The target is a bacterial extradiol dioxygenase.

Target sequence: MTRPASQPADHSTVSPYVMATGARDLMGFLAAVFGATPVMALDREDGSLMHASVKIGDSVVMLAEATADYPAFPVWLHVYVDDVDSTHAAALARGAVEVEAPSEKGDGDRRGGFKDPAGNTWWIATPVRS

Starting nanobody, numbered sequentially along the chain: QVQLQESGGGLVQAGGSLRLSCTTSGFTNNNYVLSWFRQAPGEEREFVGAILVSVGMTDYADSVKGRFTISRDNAKNTFYLQMNSLKTEDTAVYYCAARLLSDGRYSPPNDVDYWGQGTQVTVSS

A model of the two together, with the target as the first chain:
Amino acid sequence: MTRPASQPADHSTVSPYVMATGARDLMGFLAAVFGATPVMALDREDGSLMHASVKIGDSVVMLAEATADYPAFPVWLHVYVDDVDSTHAAALARGAVEVEAPSEKGDGDRRGGFKDPAGNTWWIATPVRS
Amino acid sequence: QVQLQESGGGLVQAGGSLRLSCTTSGFTNNNYVLSWFRQAPGEEREFVGAILVSVGMTDYADSVKGRFTISRDNAKNTFYLQMNSLKTEDTAVYYCAARLLSDGRYSPPNDVDYWGQGTQVTVSS
């Protein structure tokens, strides 16, 4: 597989493309919970989100408002974060549903999980090894 | 330089179909929006539809949704507007248009950097 010569410098080779009902609200959730920063955003004529790319750490997540032609379905993603406890708490404060409270797993990670308001599952971890 | 040239306009009976073409040159990457607009006599130019070229995501005005489709040829130098179930109110000059996108920017769908010359579509009853 050949990388396009004109690929934007801030995009990942592989990016999740999440179709969501309420995609703009999900974009705000990712900013608040993961510190996601915008790479680009484009609206449809009706003001709904046609496309956005946001950067979480070194990775890009793409978003769009779900439509009949581009339907939503739940995805599962894993994110290493600086502090799994504060990230988990921030997510719950913003309407996420707990899937798993953060705990040390004995394998070098402290992990937890939540379901975002659009229904996607986010597993989060902080390495605790020193 | 980016250049856009429409073709395929003409006279068609109501209920009929017509395919417009927009031949493109001068793009250096796929990070742009290709749009169609139309303008009837005495009216403001109106959005018809758009495609985000990098990923193929489309948007259409409510007045044409389900009847019009944007596509691109295999050589990637021509975009099409397939117009089906045409109505007399679709009579207008049709323009293709392009907006170049920059990383880290919010890009509303109606900003345009380049316009084509337009092609007339006339739908008779």
């Amino acid at each position: 597989m050949t990388r396009p010569a004109s690929q934007p410098a801030d995009h990942s080779t592989v990016s999740p493309y999440v179709m969501a009902t309420g995609a703009r609200d999900l974009m705000g959730f990712l900013a608040a919970v993961f510190g996601a920063t915008p790479v680009m955003a484009l609206d449809r004529e009706d003001g709904s989100l046609m496309h956005a790319s946001v950067k979480i750490g070194d990775s890009v997540v793409m978003l769009a408002e779900a439509t009949a032609d581009y339907p939503a379905f739940p995805v599962w993603l894993h994110v290493y974060v600086d502090d799994v406890d504060s990230t988990h708490a921030a997510a719950l404060a913003r309407g996420a549903v707990e899937v798993e409270a953060p705990s040390e797993k004995g394998d070098g990670d402290r992990r937890g999980g939540f379901k975002d308001p659009a229904g996607n599952t986010w597993w989060i971890a902080t390495p605790v090894r020193s | 330089q980016v250049q856009l040239q429409e073709s395929g306009g003409g006279l068609v009976q109501a209920g009929g179909s017509l395919r417009l073409s927009c031949t493109t040159s001068g793009f250096t990457n796929n990070n742009y929006v290709l749009s169609w607009f139309r303008q009837a006599p005495g009216e403001e130019r109106e959005f018809v539809g758009a495609i985000l070229v990098s990923v193929g995501m489309t948007d259409y005005a409510d007045s044409v949704k389900g009847r019009f489709t944007i596509s691109r040829d295999n050589a990637k130098n021509t975009f099409y507007l397939q117009m089906n179930s045409l109505k007399t109110e679709d009579t207008a000059v049709y323009y293709c248009a392009a907006r170049l996108l920059s990383d880290g920017r919010y890009s509303p769908p109606n900003d345009v950097d380049y316009w084509g010359q337009g092609t007339q579509v006339t739908v008779s009853s």

All structures and outcomes here are computed rather than measured, and real binding may differ.

## Mutant 1

Predicted binding verdict, L52M+D59T+N110H in the binder: much worsened. In the starting design, binder Leu52 lies against target Leu42 and His51, while binder Asp59 contacts target Arg44 and Met50 and hydrogen-bonds to the Glu45 backbone. Binder Asn110 only grazes that glutamate. The mutant cannot be placed reliably, so its contacts offer no explanation, and the starting design stays.

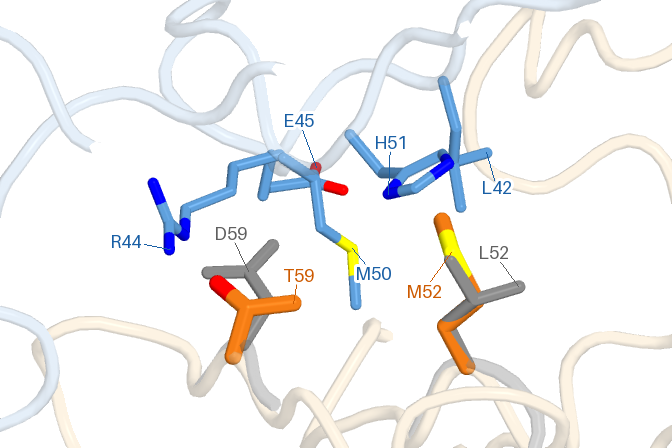
L52M+D59T overlaid on the earlier pose near target Leu42, Arg44, Glu45, Met50 and His51, with old side chains gray, new ones orange and target residues blue. Only one of the repeated predictions is pictured each time, with dashes for its possible hydrogen bonds; the text follows the consensus of the predictions, so the two can differ.

## Mutant 2

N29S+M57R+L100T is predicted to be unfavorable for binding. Binder Met57 rests on target Met19, Met50 and Tyr70. Arginine adds a hydrogen bond but leaves Met19 and approaches target Arg44, where repulsion may outweigh the gain. Binder Ser29 loosens a contact with target Ser6, and position 100 has no stable contact either way. The mutant is dropped.

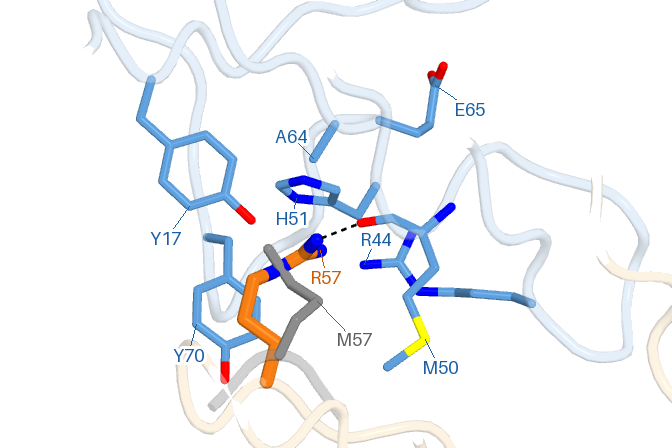
M57R with target Tyr17, Arg44, Met50 and Tyr70.

## Mutant 3

For this binder, N31D+D103Y is expected to hinder binding. Both new side chains reach target Pro8, and the tyrosine also meets target His11 and Met40. However, binder Ser107 loses its backbone hydrogen bond to target Ala41, which may matter more than the added packing. Neither substitution is kept.

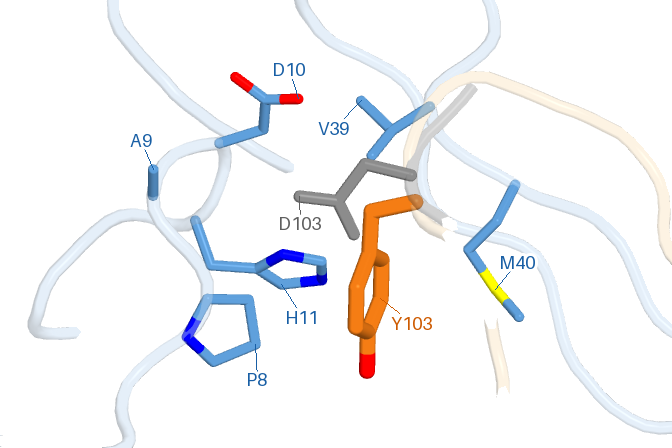
D103Y with target Pro8, His11, Val39 and Met40.

## Mutant 4

The sequence containing L101Y+D103K+N110S is predicted to bind more loosely. Binder Tyr101 gains packing against target Met40 and Leu42, while Lys103 and Ser110 make no lasting contact. The backbone bond between binder Ser107 and target Ala41 again disappears, a plausible cost, and the starting design remains ahead.

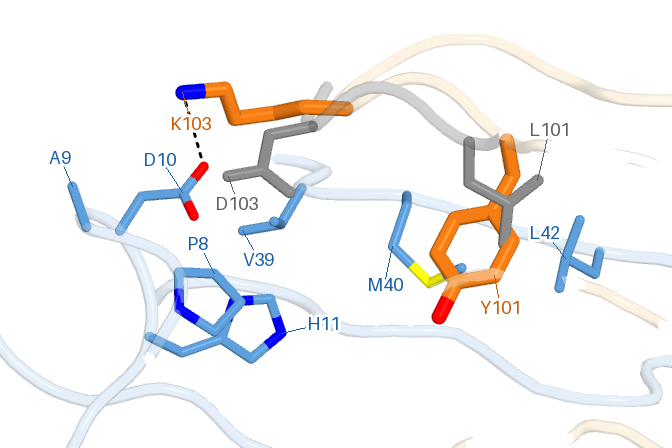
L101Y+D103K with target Asp10, Val39, Met40 and Leu42.

## Mutant 5

The P108V+P109K mutant looks like a large improvement in the prediction. Binder Pro108 has no stable contact, whereas valine nestles against target Leu42, Arg44, Glu45 and Met50 and pairs with the Asp43 backbone. Binder Lys109 lies along target Glu45, which the proline only brushes. Target Ala41 loses its backbone bond to binder Ser107 and gains one to Gly104.

Unlike proline, valine has a backbone NH to donate, which probably helps the binder's CDR3 loop pair with this target strand, although neither substitution is tested alone. Both carry forward.

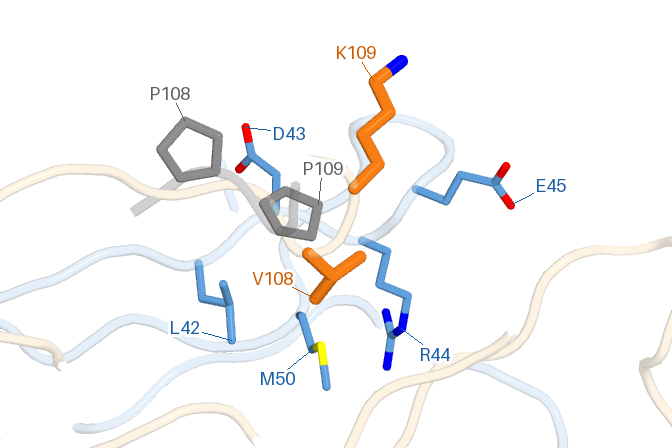
P108V+P109K with target Leu42, Asp43, Arg44, Glu45 and Met50, the old binder overlaid on the new pose.

## Mutant 6

Predicted binding verdict, L52V+R105K+Y106D in the binder: much worsened. In the best design so far, binder Arg105 forms a salt bridge with target Asp43, and binder Tyr106 pairs with the backbones of target Ala41 and Asp43. The mutant loses these links, and its shorter Val52 no longer reaches target Leu42. Disrupted strand pairing probably contributes, and the mutant is discarded.

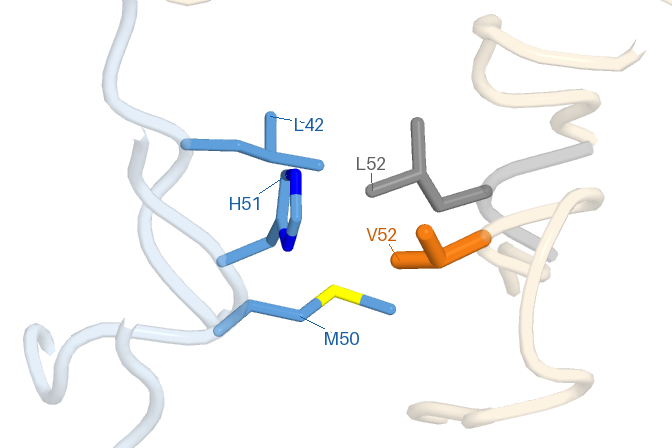
L52V with target Leu42, Met50 and His51.

## Mutant 7

M57R+T58I+V108D is computed to be strongly unfavorable for binding. Binder Asp108 keeps none of valine's contacts, plausibly because a carboxylate suits the site beside target Leu42 and Glu45 poorly. Binder Arg57 again approaches target Arg44, binder position 58 loses its hydrogen bonds to target Tyr70, and the pose shifts. Nothing is retained.

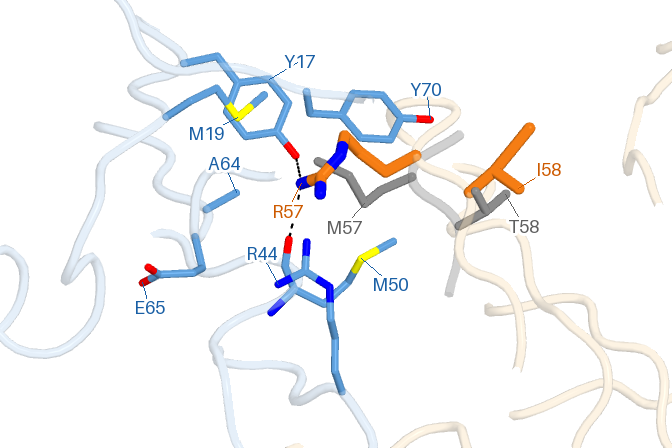
M57R+T58I with target Tyr17, Arg44, Met50 and Tyr70.

## Mutant 8

For this binder, D103F+K109P is predicted to hinder binding. Phenylalanine removes a negative charge near target Asp10 and covers target Pro38 through Ala41, while proline gives up the contact with target Glu45. The pose shifts, and binder Gly104 now pairs with target Asp43, suggesting a strand slipped out of register. The best design so far stands.

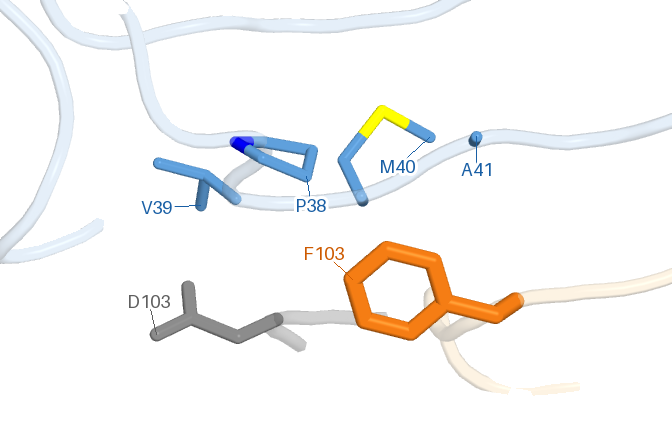
D103F with target Pro38 through Ala41, the old binder overlaid on the new pose.

## Mutant 9

The sequence containing D103F+V108D is expected to bind much more loosely. Binder Phe103 makes the same contacts as in the preceding mutant, again in a shifted pose, but Asp108 forfeits valine's packing and backbone bond. The larger penalty suggests that, alongside Phe103, V108D costs more than K109P. The pair is dropped.

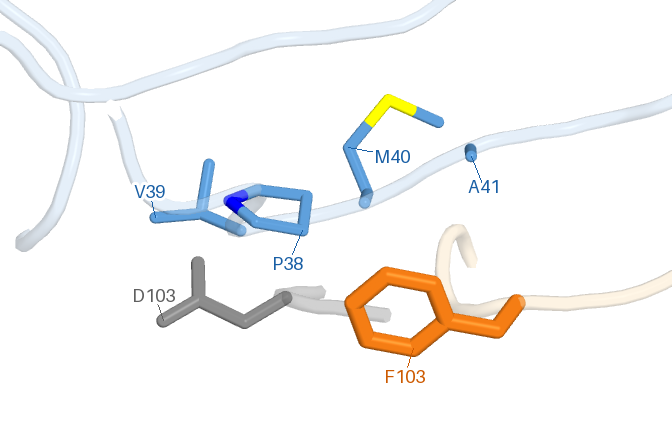
D103F beside target Pro38, Val39, Met40 and Ala41, with the old binder superimposed on the new pose.

## Mutant 10

The D59N+R105D+K109S mutant looks like a large step backward in the prediction. Binder Asn59 keeps its packing but loses the hydrogen bond to target Glu45, and binder Ser109 makes only glancing contacts. Charge reversal at binder position 105 removes the salt bridge to target Asp43 and may help displace binder Tyr106, which loses both backbone bonds. None is kept.

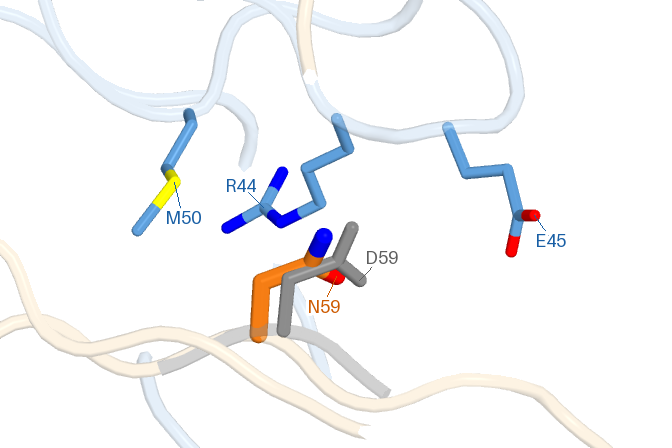
D59N with target Arg44, Glu45 and Met50.

## Mutant 11

If V33Y+G104Q+K109N is introduced, the predicted verdict for binding is severe impairment. Binder Tyr33 keeps target Leu42 and adds Met50, but binder Gln104 loses glycine's backbone bonds to target Val39 and Ala41. Glycine may permit a conformation that glutamine resists. Binder Asn109 also disengages, the Arg105 salt bridge breaks, and the mutant is set aside.

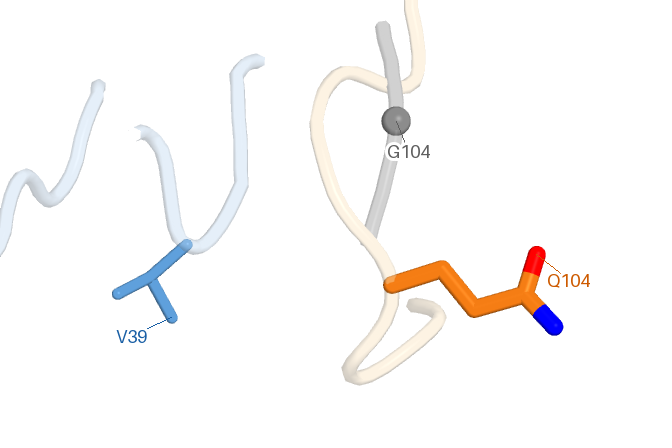
G104Q with target Val39, the old binder overlaid on the new pose.

## Mutant 12

Predicted binding verdict, M57T+Y106R+V108D in the binder: much worsened. Binder Thr57 falls short of target Met19, and binder positions 106 and 108 lose their backbone pairing. New salt bridges join binder Arg106 to target Asp43 and binder Lys109 to target Glu45, but apparently cannot compensate. The best design so far is unchanged.

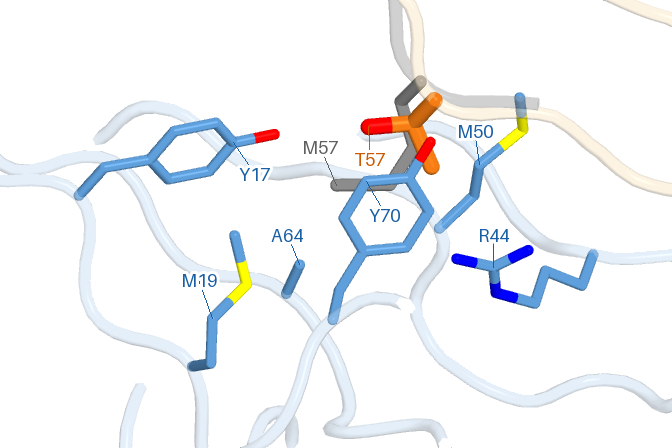
M57T with target Met19, Met50 and Tyr70.

## Mutant 13

M57H+D59V is modelled as unfavorable for binding. Binder His57 retains target Met50 and Tyr70 but loses Met19, perhaps lacking methionine's flexible reach. Binder Val59 preserves packing, but its nonpolar side chain cannot hydrogen-bond to the backbone of target Glu45. Neither carries forward.

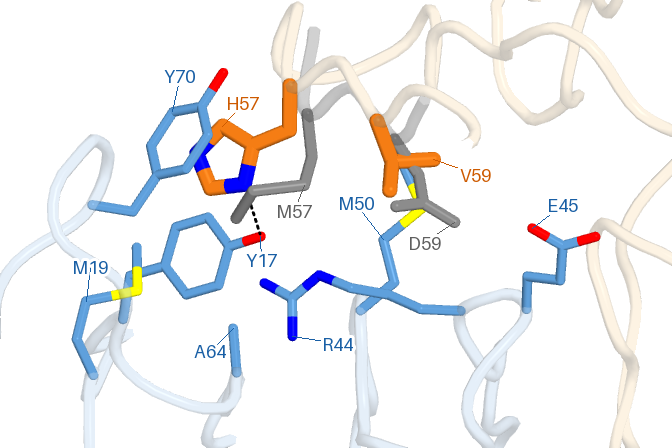
M57H+D59V with target Met19, Arg44, Glu45, Met50 and Tyr70.

## Mutant 14

For this binder, T58I+L100V+D103S is predicted to help binding. Binder Ser103 lightly touches target Val39 and Met40, and may relieve repulsion from target Asp10 without adding phenylalanine's bulk. Binder Ile58 keeps the backbone hydrogen bond to target Tyr70 but loses threonine's side-chain bond, and binder position 100 still lacks a stable contact. Individual contributions are unresolved, and all three join P108V+P109K in the best design so far.

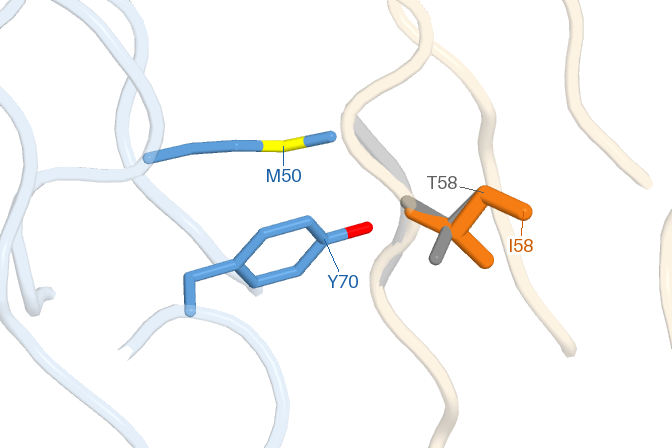
T58I with target Met50 and Tyr70.

## Mutant 15

The sequence containing A50V+M57F+Y106I is predicted to bind far more loosely. Beforehand, binder Ala50 grazes target Met50, binder Met57 sits among target Tyr17, Met19, Met50 and Tyr70, and binder Tyr106 pairs with the target strand. Crowding around target Met50 is conceivable, but no reliable pose emerges to show a cause. The mutant is discarded.

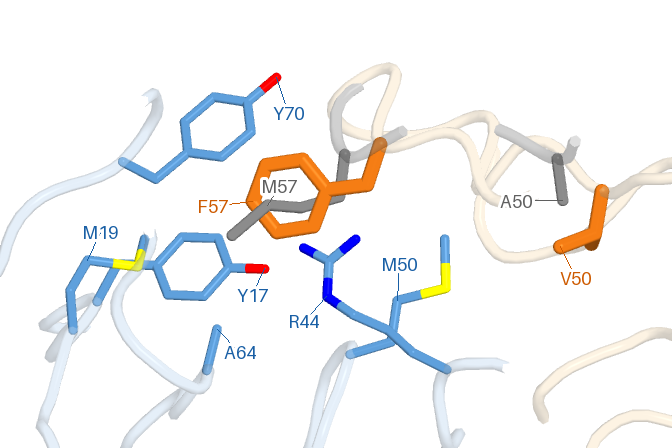
A50V+M57F with target Tyr17, Met19, Met50 and Tyr70.

## Mutant 16

The L52I+S103F mutant looks like a large predicted setback. Binder Ile52 retains target Leu42 and His51 and adds Met50, while binder Phe103 leans on target Asp10 and Val39. Binder Lys109 loses target Glu45, but the contacts do not explain so large a decline. Both substitutions are dropped.

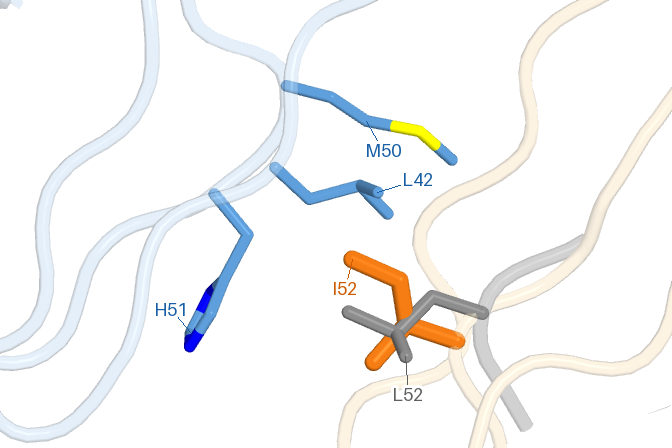
L52I with target Leu42, Met50 and His51.

## Mutant 17

If I58K+V108S is introduced, the expected verdict for binding is severe impairment. Binder Lys58 preserves the backbone bond to target Tyr70. Binder Ser108, however, loses all of valine's contacts, and the Arg105 salt bridge disappears. Serine is uncharged yet disengages like aspartate, suggesting that this site needs nonpolar packing. The mutant is not kept.

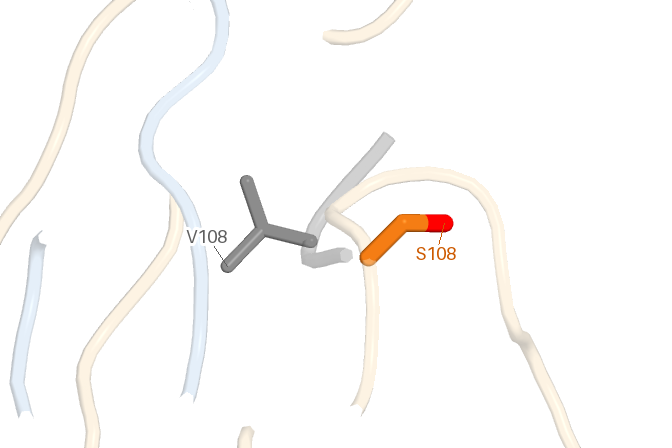
V108S with the old binder overlaid on the new pose and no target residue near enough to draw.

## Final design

The best design overall is mutant 14, which carries T58I+L100V+D103S+P108V+P109K and is predicted to bind far better than the start, with a confidently modelled interface.

Final sequence: QVQLQESGGGLVQAGGSLRLSCTTSGFTNNNYVLSWFRQAPGEEREFVGAILVSVGMIDYADSVKGRFTISRDNAKNTFYLQMNSLKTEDTAVYYCAARVLSSGRYSVKNDVDYWGQGTQVTVSS

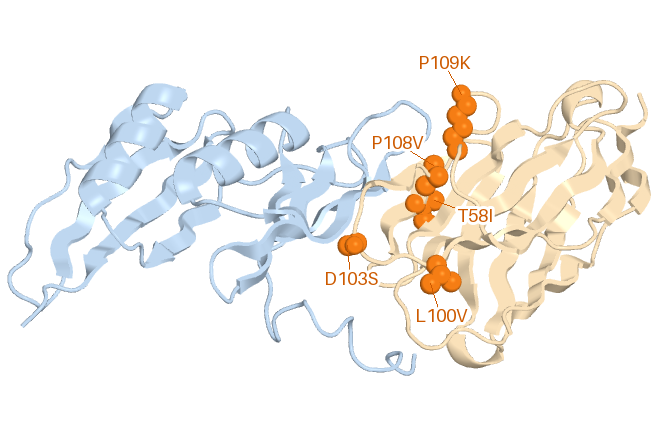
The final complex, with the target pale blue, the binder pale orange and side chains that differ from the start as orange spheres.

## What the predictions favor

The predictions favor a CDR3 that pairs backbone to backbone with target Val39, Ala41 and Asp43 through binder Gly104, Tyr106 and Val108. Position 108 appears to need both a free backbone NH and a nonpolar side chain. Binder Arg105 and Lys109 complement the acidic target residues Asp43 and Glu45.

In CDR2, they favor leucine at 52 against target Leu42 and His51, flexible methionine at 57 among the target's methionines and tyrosines, and aspartate at 59 for the backbone of target Glu45. Binder position 58 bonds through its backbone, and a small neutral residue appears to suit position 103.

Because every mutant combines substitutions, these preferences are inferences. The predictions disfavor binders with proline at 108 or 109, polar residues at 108, aromatic bulk at 103, arginine at 57, or extra side-chain contacts gained at the expense of backbone pairing.